# Fitting a helical minibinder to a Kin17 domain

A tryptophan, the only one in the target, sits in a loop at the binding site. The target is a Kin17 WH-like domain-containing DNA/RNA-binding protein from rosids, and the binder has 71 residues in three helices. All structures and changes in binding here come from computation, not experiment.

Target sequence: MGKNDFLTPKEIANRIKAKGLQKLRSYCQICQKQCRDLNEFKCHCMSESHQRQMQIFGGNPIHRIVVGYSEKFEQNFVDLMKRSHRFSRVAATVVYNEFINDRHHVHMNSTQWATLTEFVEHLGRTGKCEVDQTENGCFITYIDRDSEGYIPQNA

Starting binder: SRRRRIRRRLRRINRALFRLLAEGRNIRMAQFLLSILEQIAEAFETGENSDEQIEDMLDIIEEAIRQIEAQ

Modelled complex:
């Protein structure tokens, strides 16, 4: 019976929901398309537009896609901090919840970072934010280089 | 700590799914699992689910990956 116990997407989804994740959505990283359910995801993956995107990227350049989305994710997240939390120390999860509230946000699962903590540590290492890991969570403070006379290099 | 261990599991699983995407085989399943993993990671970071629930969900994802790798 082990061979016939192959897990299908439907069975995986049902088992994950049973463990306590109430709502599951599917996202196509290639096309950046949020699908409402598994049936919509299957239809999207068979579509001509998806097949064209797969041909453009091929199977090989997934690393380059991840690099590009990682840069966009970081830029957009840092821009949110600059606009909305420029002078305050704020919980990283608060900023992230604001970030994902935009329907067009770049999804973290298209980036090199697996968790918000991993991403926030990256922001600390690269000087974008001060990072304070506490018992009550991870807190970040935007580092405003424009007011320090910093002259950006064309990167 | 238990939470640091869970973060390491999440990172390991994430990298495994990206390797499957790069191989070009089982892309739909890898994309599906990656979408679920993102939601698991969000629930973990916000504390919406207990660490035990998160670990149980990760066990399911790892089982699915083992099936893909055995094909």
């Amino acid at each position: 019976m082990g061979k016939n116990d192959f897990l299908t997407p439907k069975e995986i989804a049902n088992r994950i929901k049973a463990k306590g994740l109430q709502k599951l959505r599917s996202y196509c990283q290639i096309c950046q398309k949020q699908c409402r359910d598994l049936n919509e995801f299957k239809c999207h993956c068979m579509s001509e537009s998806h097949q064209r995107q797969m041909q453009i990227f091929g199977g090989n350049p997934i690393h380059r896609i991840v690099v590009g989305y990682s840069e966009k994710f970081e830029q957009n997240f840092v821009d949110l901090m600059k606009r909305s939390h420029r002078f305050s120390r704020v919980a990283a999860t608060v900023v992230y919840n604001e970030f994902i509230n935009d329907r067009h946000h770049v999804h973290m699962n298209s980036t090199q970072w697996a968790t918000l903590t991993e991403f926030v540590e990256h922001l600390g290492r690269t000087g974008k934010c001060e990072v304070d890991q506490t018992e009550n969570g991870c807190f970040i403070t935007y580092i405003d280089r424009d007011s320090e006379g910093y002259i950006p290099q064309n990167a | 700590s238990r939470r640091r261990r869970i973060r390491r599991r999440l990172r390991r699983i994430n990298r495994a799914l990206f390797r499957l995407l790069a191989e070009g085989r089982n892309i739909r399943m890898a994309q599906f699992l990656l979408s679920i993993l993102e939601q698991i990671a969000e629930a973990f970071e916000t504390g919406e689910n207990s660490d035990e629930q998160i670990e149980d969900m990760l066990d399911i994802i790892e089982e699915a990956i083992r099936q893909i790798e055995a094909q």

Each design mutates the parent sequence, the best binder so far, and is compared with it. Mutated residues belong to the binder, and the partners they touch belong to the target.

## Helix 2 and its flanks

What is the net effect on binding of Gln31Arg + Ser35Asn + Ile60Asn? In helix 2, Gln31 grazes the target around Gln29, while Ser35 rests against Ser26 and Tyr27 and hydrogen-bonds to the latter's backbone. Ile60, in helix 3, lies against Arg15 and Ile16.

Prediction: a large net loss. No reliable pose emerges, so the cause is uncertain, though a polar residue beside target Ile16 may be costly.

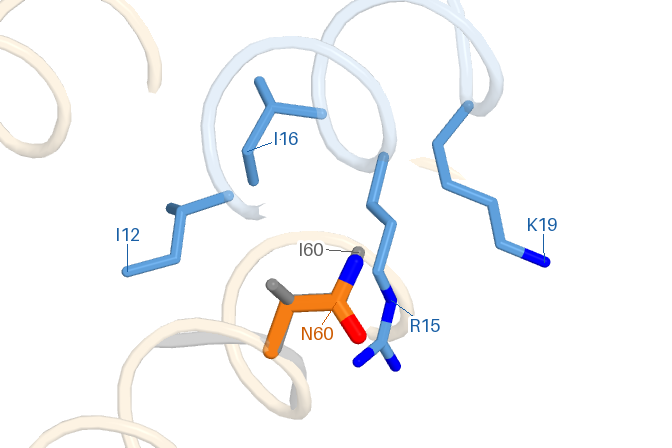
Ile60Asn laid onto the parent's pose near target Arg15 and Ile16, with the old side chain gray, the new one orange and target residues blue. Here and below, any dashes link polar atoms that lie close in one sampled model; some don't hold up in repeat predictions, and the text doesn't count them.

Is Ala22Arg + Met29Lys + Gln67Arg likely to strengthen binding? Ala22 in helix 1 brushes Ile62, and Met29 in helix 2 covers Pro9 and Ile12. Gln67 in helix 3 meets Phe6 and Leu7, hydrogen-bonding to the Leu7 backbone.

Prediction: no, it probably weakens it. Arg22 reaches target Ile62, but Lys29 leaves the nonpolar patch and Arg67 lacks the backbone bond. Either loss could contribute.

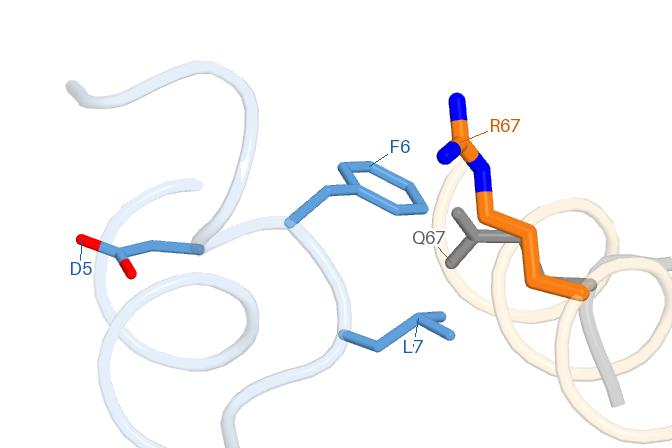
Gln67Arg beside target Asp5, Phe6 and Leu7.

## Helix 1 and the tryptophan loop

How does Leu10Ile alter the interaction? Leu10, in helix 1, rests on Thr115.

Prediction: the interaction is enhanced, and this becomes the parent sequence. Ile10 touches the same threonine. Its branching may fit the surface better, but the contacts do not explain the gain.

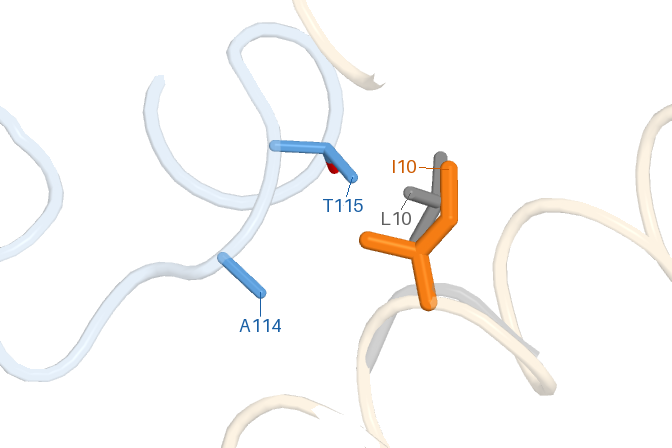
Leu10Ile beside target Ala114 and Thr115.

What would you expect from Phe18Met + Glu45Asn + Glu63Phe? Phe18 in helix 1 covers Ile62 and Val66. Glu45 in helix 2 touches Leu116 and hydrogen-bonds to Thr117, while Glu63 in helix 3 touches Leu7 and pairs with Arg15.

Prediction: expect much weaker binding. Met18 loses Val66, Asn45 only grazes Tyr96, and Phe63 cannot form the salt bridge. The binder's Arg7 and Ile10 also lose their contacts, suggesting a loosened hold near target Thr117.

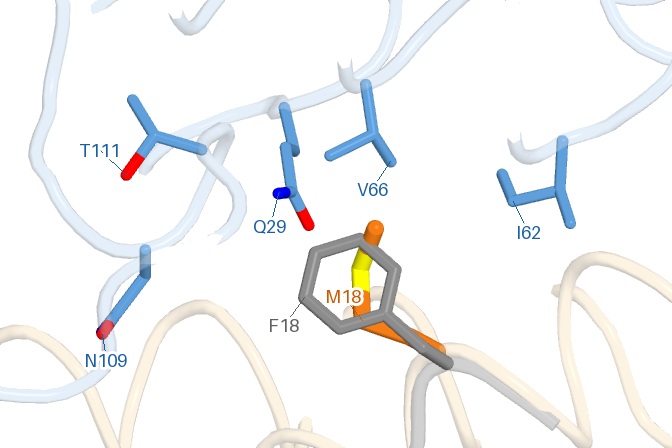
Phe18Met near target Ile62 and Val66.

Does Asn14Lys + Ala22Gln + Ser35Asn give a better, worse or equivalent binder? In helix 1, Asn14 touches Ala114 and Ala22 skims Ile62. Ser35 touches Ser26 and bonds to the Tyr27 backbone.

Prediction: a better binder, and the new parent sequence. Lys14 hydrogen-bonds to the backbone of Met108, Thr111 and Trp113, a natural arrangement for an amine among loop carbonyls. Gln22 bonds to the Ile62 backbone, and Asn35 keeps the Tyr27 bond while adding Gln29 and Asn109. No single mutation can claim the gain, but Asn35 alone seems unlikely to explain the first design's loss.

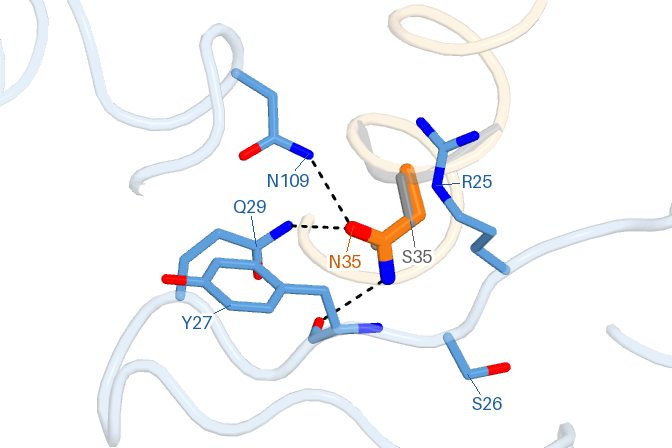
Ser35Asn among target Tyr27, Gln29 and Asn109.

What does Lys14Arg + Leu34Gln + Asn35Gln do to the strength of the complex? Lys14 holds the loop backbone, Leu34 in helix 2 skims Gln29 and Asn109, and Asn35 links those residues with Tyr27.

Prediction: it weakens it. Arg14 bonds to Asn109, Thr111 and Gln112, giving up Met108 and Trp113. Gln34 gains a backbone bond to Asn109, but Gln35 keeps its hydrogen bonding only to Tyr27. The longer side chains may overshoot the parent's partners.

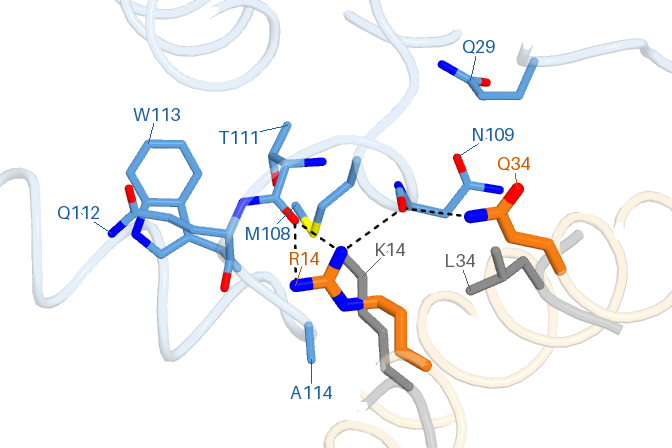
Lys14Arg and Leu34Gln near target Gln29, Asn109 and Trp113.

## Along helix 2 and its neighbors

What is the net effect of Ile10Leu + Leu34Pro + Glu38Arg? Ile10 now touches Ala114 and Thr115, and Leu34 has little contact. Glu38, midway along helix 2, pairs with Arg25 and hydrogen-bonds to His107 and the backbone of Met108 and Asn109.

Prediction: a large net loss. Leu10 drops Ala114, undoing a favorable mutation. Pro34 touches Gln29 but may distort the helix. Arg38 still bonds to Asn109, yet puts positive charge where target Arg25 had an acidic partner.

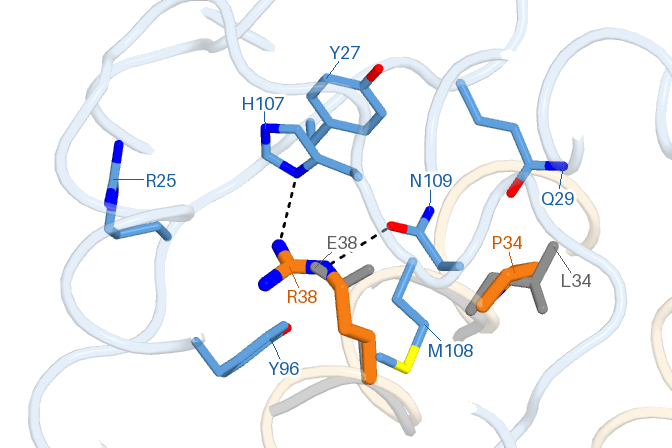
Glu38Arg and Leu34Pro near target Arg25, Gln29 and Asn109.

Is Arg28Ala likely to strengthen binding? Arg28, early in helix 2, leans on Cys45.

Prediction: no, probably neutral, so the parent sequence stays. Ala28 still touches Cys45, suggesting that arginine's length and charge add little.

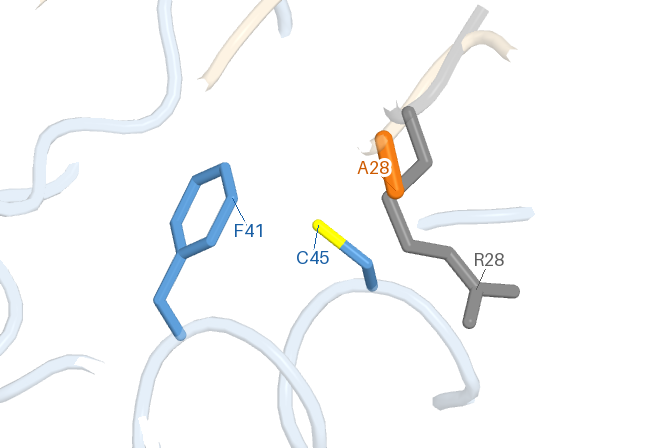
Arg28Ala beside target Phe41 and Cys45.

How does Lys14Arg + Gln31Arg + Glu63Asp alter the interaction? Lys14 bonds into the tryptophan loop, Gln31 hydrogen-bonds to Gln29 and touches Ile30, and Glu63 meets Leu7 and Arg15.

Prediction: the interaction is greatly diminished. Arg14 keeps its hydrogen bonding only to Thr111, Arg31 loses Gln29, and Asp63 hardly reaches Arg15. The binder's Asn35 and Glu38 lose polar links too, so the disturbance seems to spread. Both arginines also appeared in earlier designs that fell behind, though never alone.

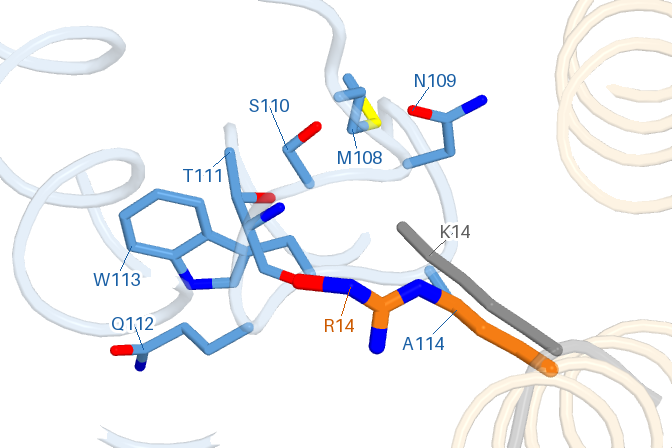
Lys14Arg beside target Met108, Thr111 and Trp113.

What would you expect from Gln39Lys + Ile60Val + Glu63Gln? Gln39 in helix 2 hydrogen-bonds to the backbone of Lys23 and Arg25. Ile60 lies against Arg15 and Ile16, and Glu63 pairs with Arg15.

Prediction: expect roughly unchanged binding, with no change of parent. Lys39 loses the backbone bonds and brings like charge near Arg25, but touches target Leu21. Val60 keeps the packing and Gln63 hydrogen-bonds to Arg15, which may limit the cost.

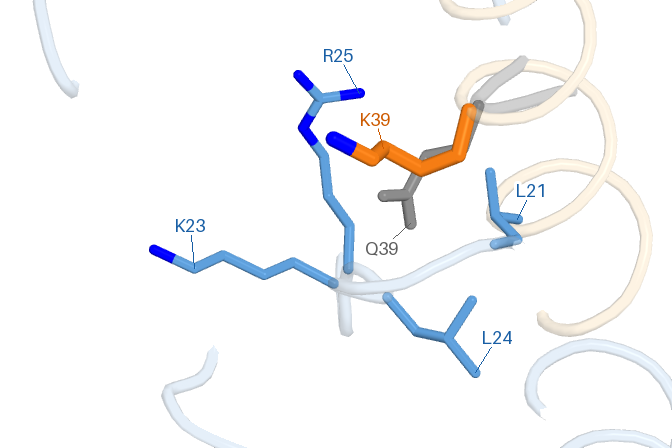
Gln39Lys near target Leu21, Lys23 and Arg25.

Does Glu38Asp give a better, worse or equivalent binder? Glu38 connects Arg25 with the stretch from His107 to Asn109.

Prediction: a worse binder. Asp38 keeps the salt bridge and touches Asn109, but the hydrogen bonds to that stretch disappear. Charge alone seems insufficient, since a side chain one carbon shorter struggles to serve both sides.

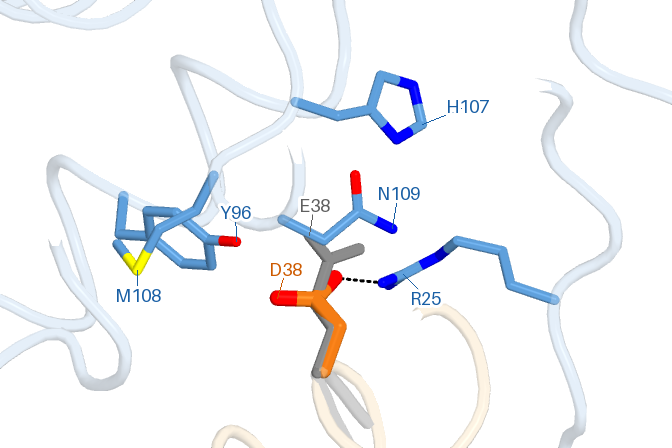
Glu38Asp among target Arg25, His107 and Asn109.

What does Glu38Trp do to the strength of the complex? The parent's Glu38 offers a carboxylate to Arg25 and the His107 loop.

Prediction: it weakens it. Trp38 lies against Arg25, His107 and Asn109 without a salt bridge or hydrogen bonds. Bulk apparently cannot replace these polar links.

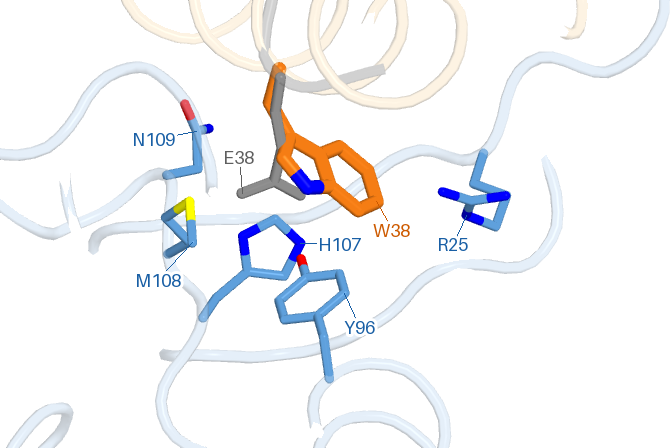
Glu38Trp among target Arg25, His107 and Asn109.

## The nonpolar patch and polar rim

What is the net effect of Lys14Gly + Phe32Val + Ile36Ala? Lys14 bonds to the loop backbone. In helix 2, Phe32 sits against Pro9, Ile12 and Leu38, and Ile36 against Ile16.

Prediction: a large net loss. Gly14 has no lasting contact, Val32 touches Pro9 and Phe41 but leaves Ile12 and Leu38, and Ala36 scarcely reaches Ile16. The smaller residues probably sacrifice both loop bonding and nonpolar burial.

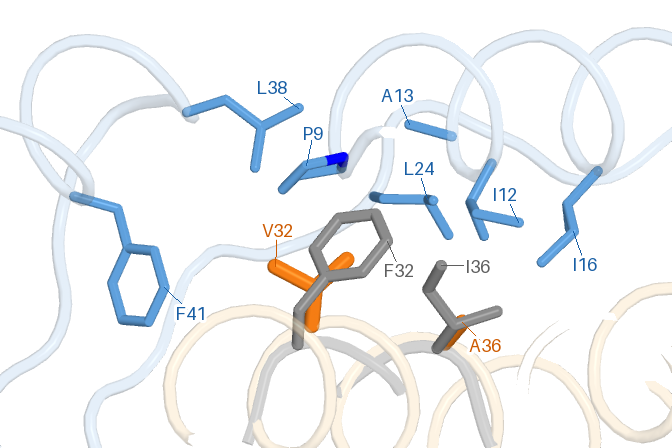
Phe32Val and Ile36Ala near target Pro9, Ile12, Ile16 and Leu38.

Is Glu38Asp + Glu45Ala + Asp56Gly likely to strengthen binding? Glu38 spans Arg25 and the His107 loop, Glu45 hydrogen-bonds to Thr115 and Thr117, and Asp56 in helix 3 pairs with Lys19.

Prediction: no, it probably weakens it greatly. Asp38 now bonds to the loop but loses Arg25. Ala45 only rests on Tyr96 and Leu116, and Gly56 gives up the salt bridge. The drop exceeds that of Glu38Asp alone, suggesting a further cost at 45, 56 or both.

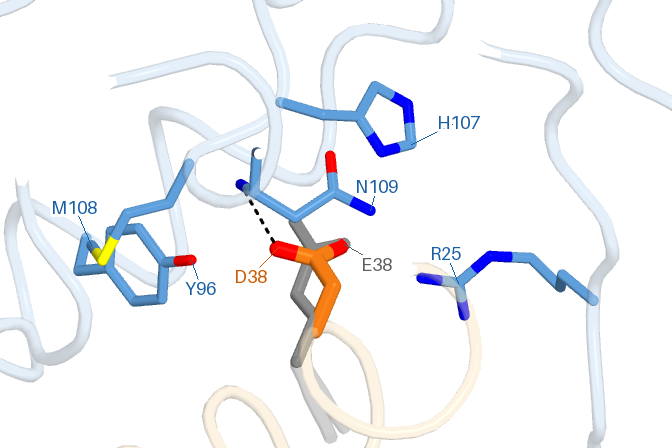
Glu38Asp near target Arg25, His107 and Asn109.

How does Glu63Gln alter the interaction? Glu63 touches Leu7 and forms a salt bridge with Arg15.

Prediction: it leaves the interaction essentially unaltered, and the parent stays. Gln63 merely brushes Phe6 and Arg15. This salt bridge appears dispensable, so the earlier losses with Phe63 and Asp63 may owe more to their companion mutations.

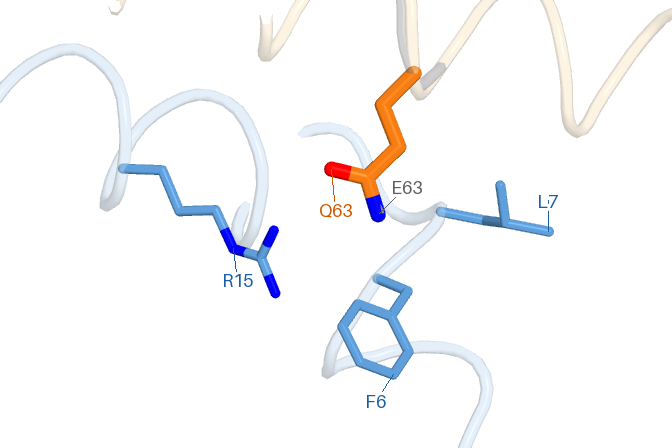
Glu63Gln beside target Phe6, Leu7 and Arg15.

What would you expect from Thr46Ile + Ile61Val + Gln67Asn? Thr46 in helix 2 touches Thr93. In helix 3, Ile61 grazes Ile12 and Ile16, and Gln67 bonds to the backbone of Asp5 and Leu7.

Prediction: expect about the same binding, so the parent is kept. Ile46 retains Thr93, Val61 skims Ile16, and Asn67 touches Leu7 without the bonds. These positions seem tolerant of modest changes.

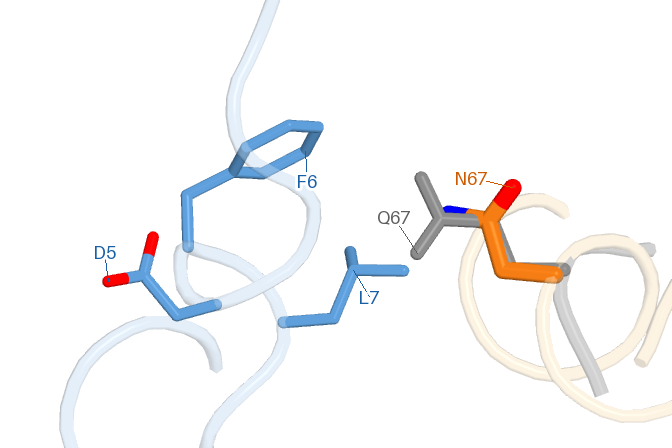
Gln67Asn beside target Asp5, Phe6 and Leu7.

Does Gln39Leu + Ala41Phe + Glu42Met give a better, worse or equivalent binder? In helix 2, Gln39 bonds to the Lys23 and Arg25 backbone, and Ala41 skims Ala114 and Thr115. Glu42 pairs with Arg25 and hydrogen-bonds to Tyr96.

Prediction: a much worse binder. Leu39 touches target Leu21 and Leu24, Phe41 touches Met108, and Met42 rests on Tyr96, but their polar links are gone. Since an earlier design tolerated losing Gln39's bonds, the lost Glu42 carboxylate or crowding by the new phenylalanine may matter more.

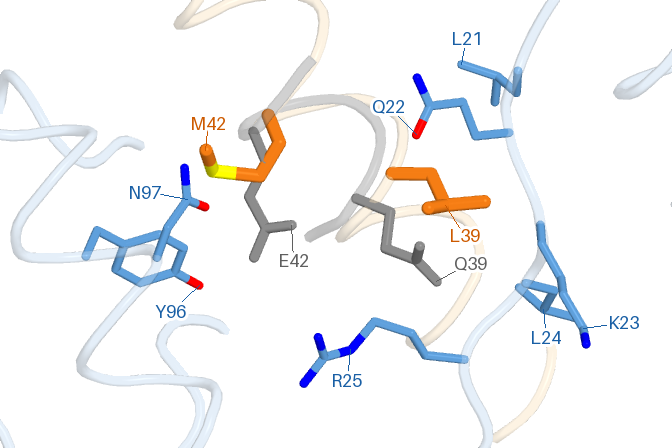
Gln39Leu and Glu42Met near target Leu24, Arg25 and Tyr96.

## The whole interface

The best design carries Leu10Ile + Asn14Lys + Ala22Gln + Ser35Asn. It is predicted to bind far better than the starting binder, with a confidently modelled interface.

Best sequence: SRRRRIRRRIRRIKRALFRLLQEGRNIRMAQFLLNILEQIAEAFETGENSDEQIEDMLDIIEEAIRQIEAQ

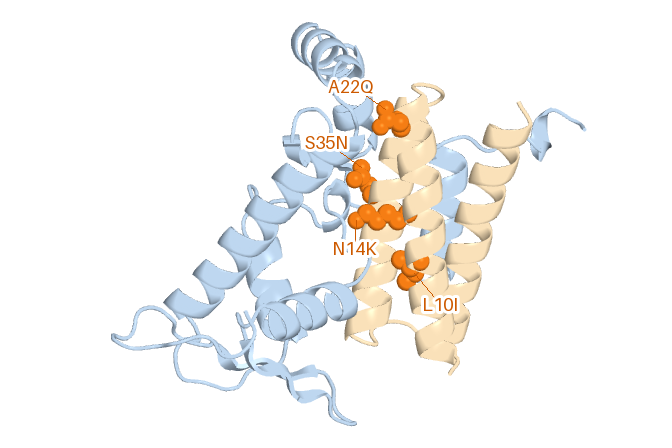
The final complex, with the target pale blue, the binder pale orange and the side chains that differ from the start as orange spheres.

The predictions favor isoleucine at binder position 10, against target Ala114 and Thr115, and glutamate at 38, long enough to join target Arg25 to the His107 loop. Single mutations support both choices.

Evidence from combined mutations favors lysine at binder position 14 for the tryptophan loop's backbone, and amides at 22, 31 and 35 for target Ile62, Gln29 and Tyr27. It also favors acids at 42 and 45, facing target Arg25, Tyr96 and Thr117. The binder's Met29, Phe32, Ile36 and a nonpolar residue at 60 cover the target's Pro9, Ile12 and Ile16, while its Phe18 covers target Ile62 and Val66.

Binder positions 28, 46, 61, 63 and 67 tolerate the modest changes found in the neutral designs. The predictions argue against shrinking the nonpolar side chains on the patch, placing arginine at 14, 31 or 38, putting proline within helix 2, or trading the polar network around target Arg25 for hydrophobic bulk.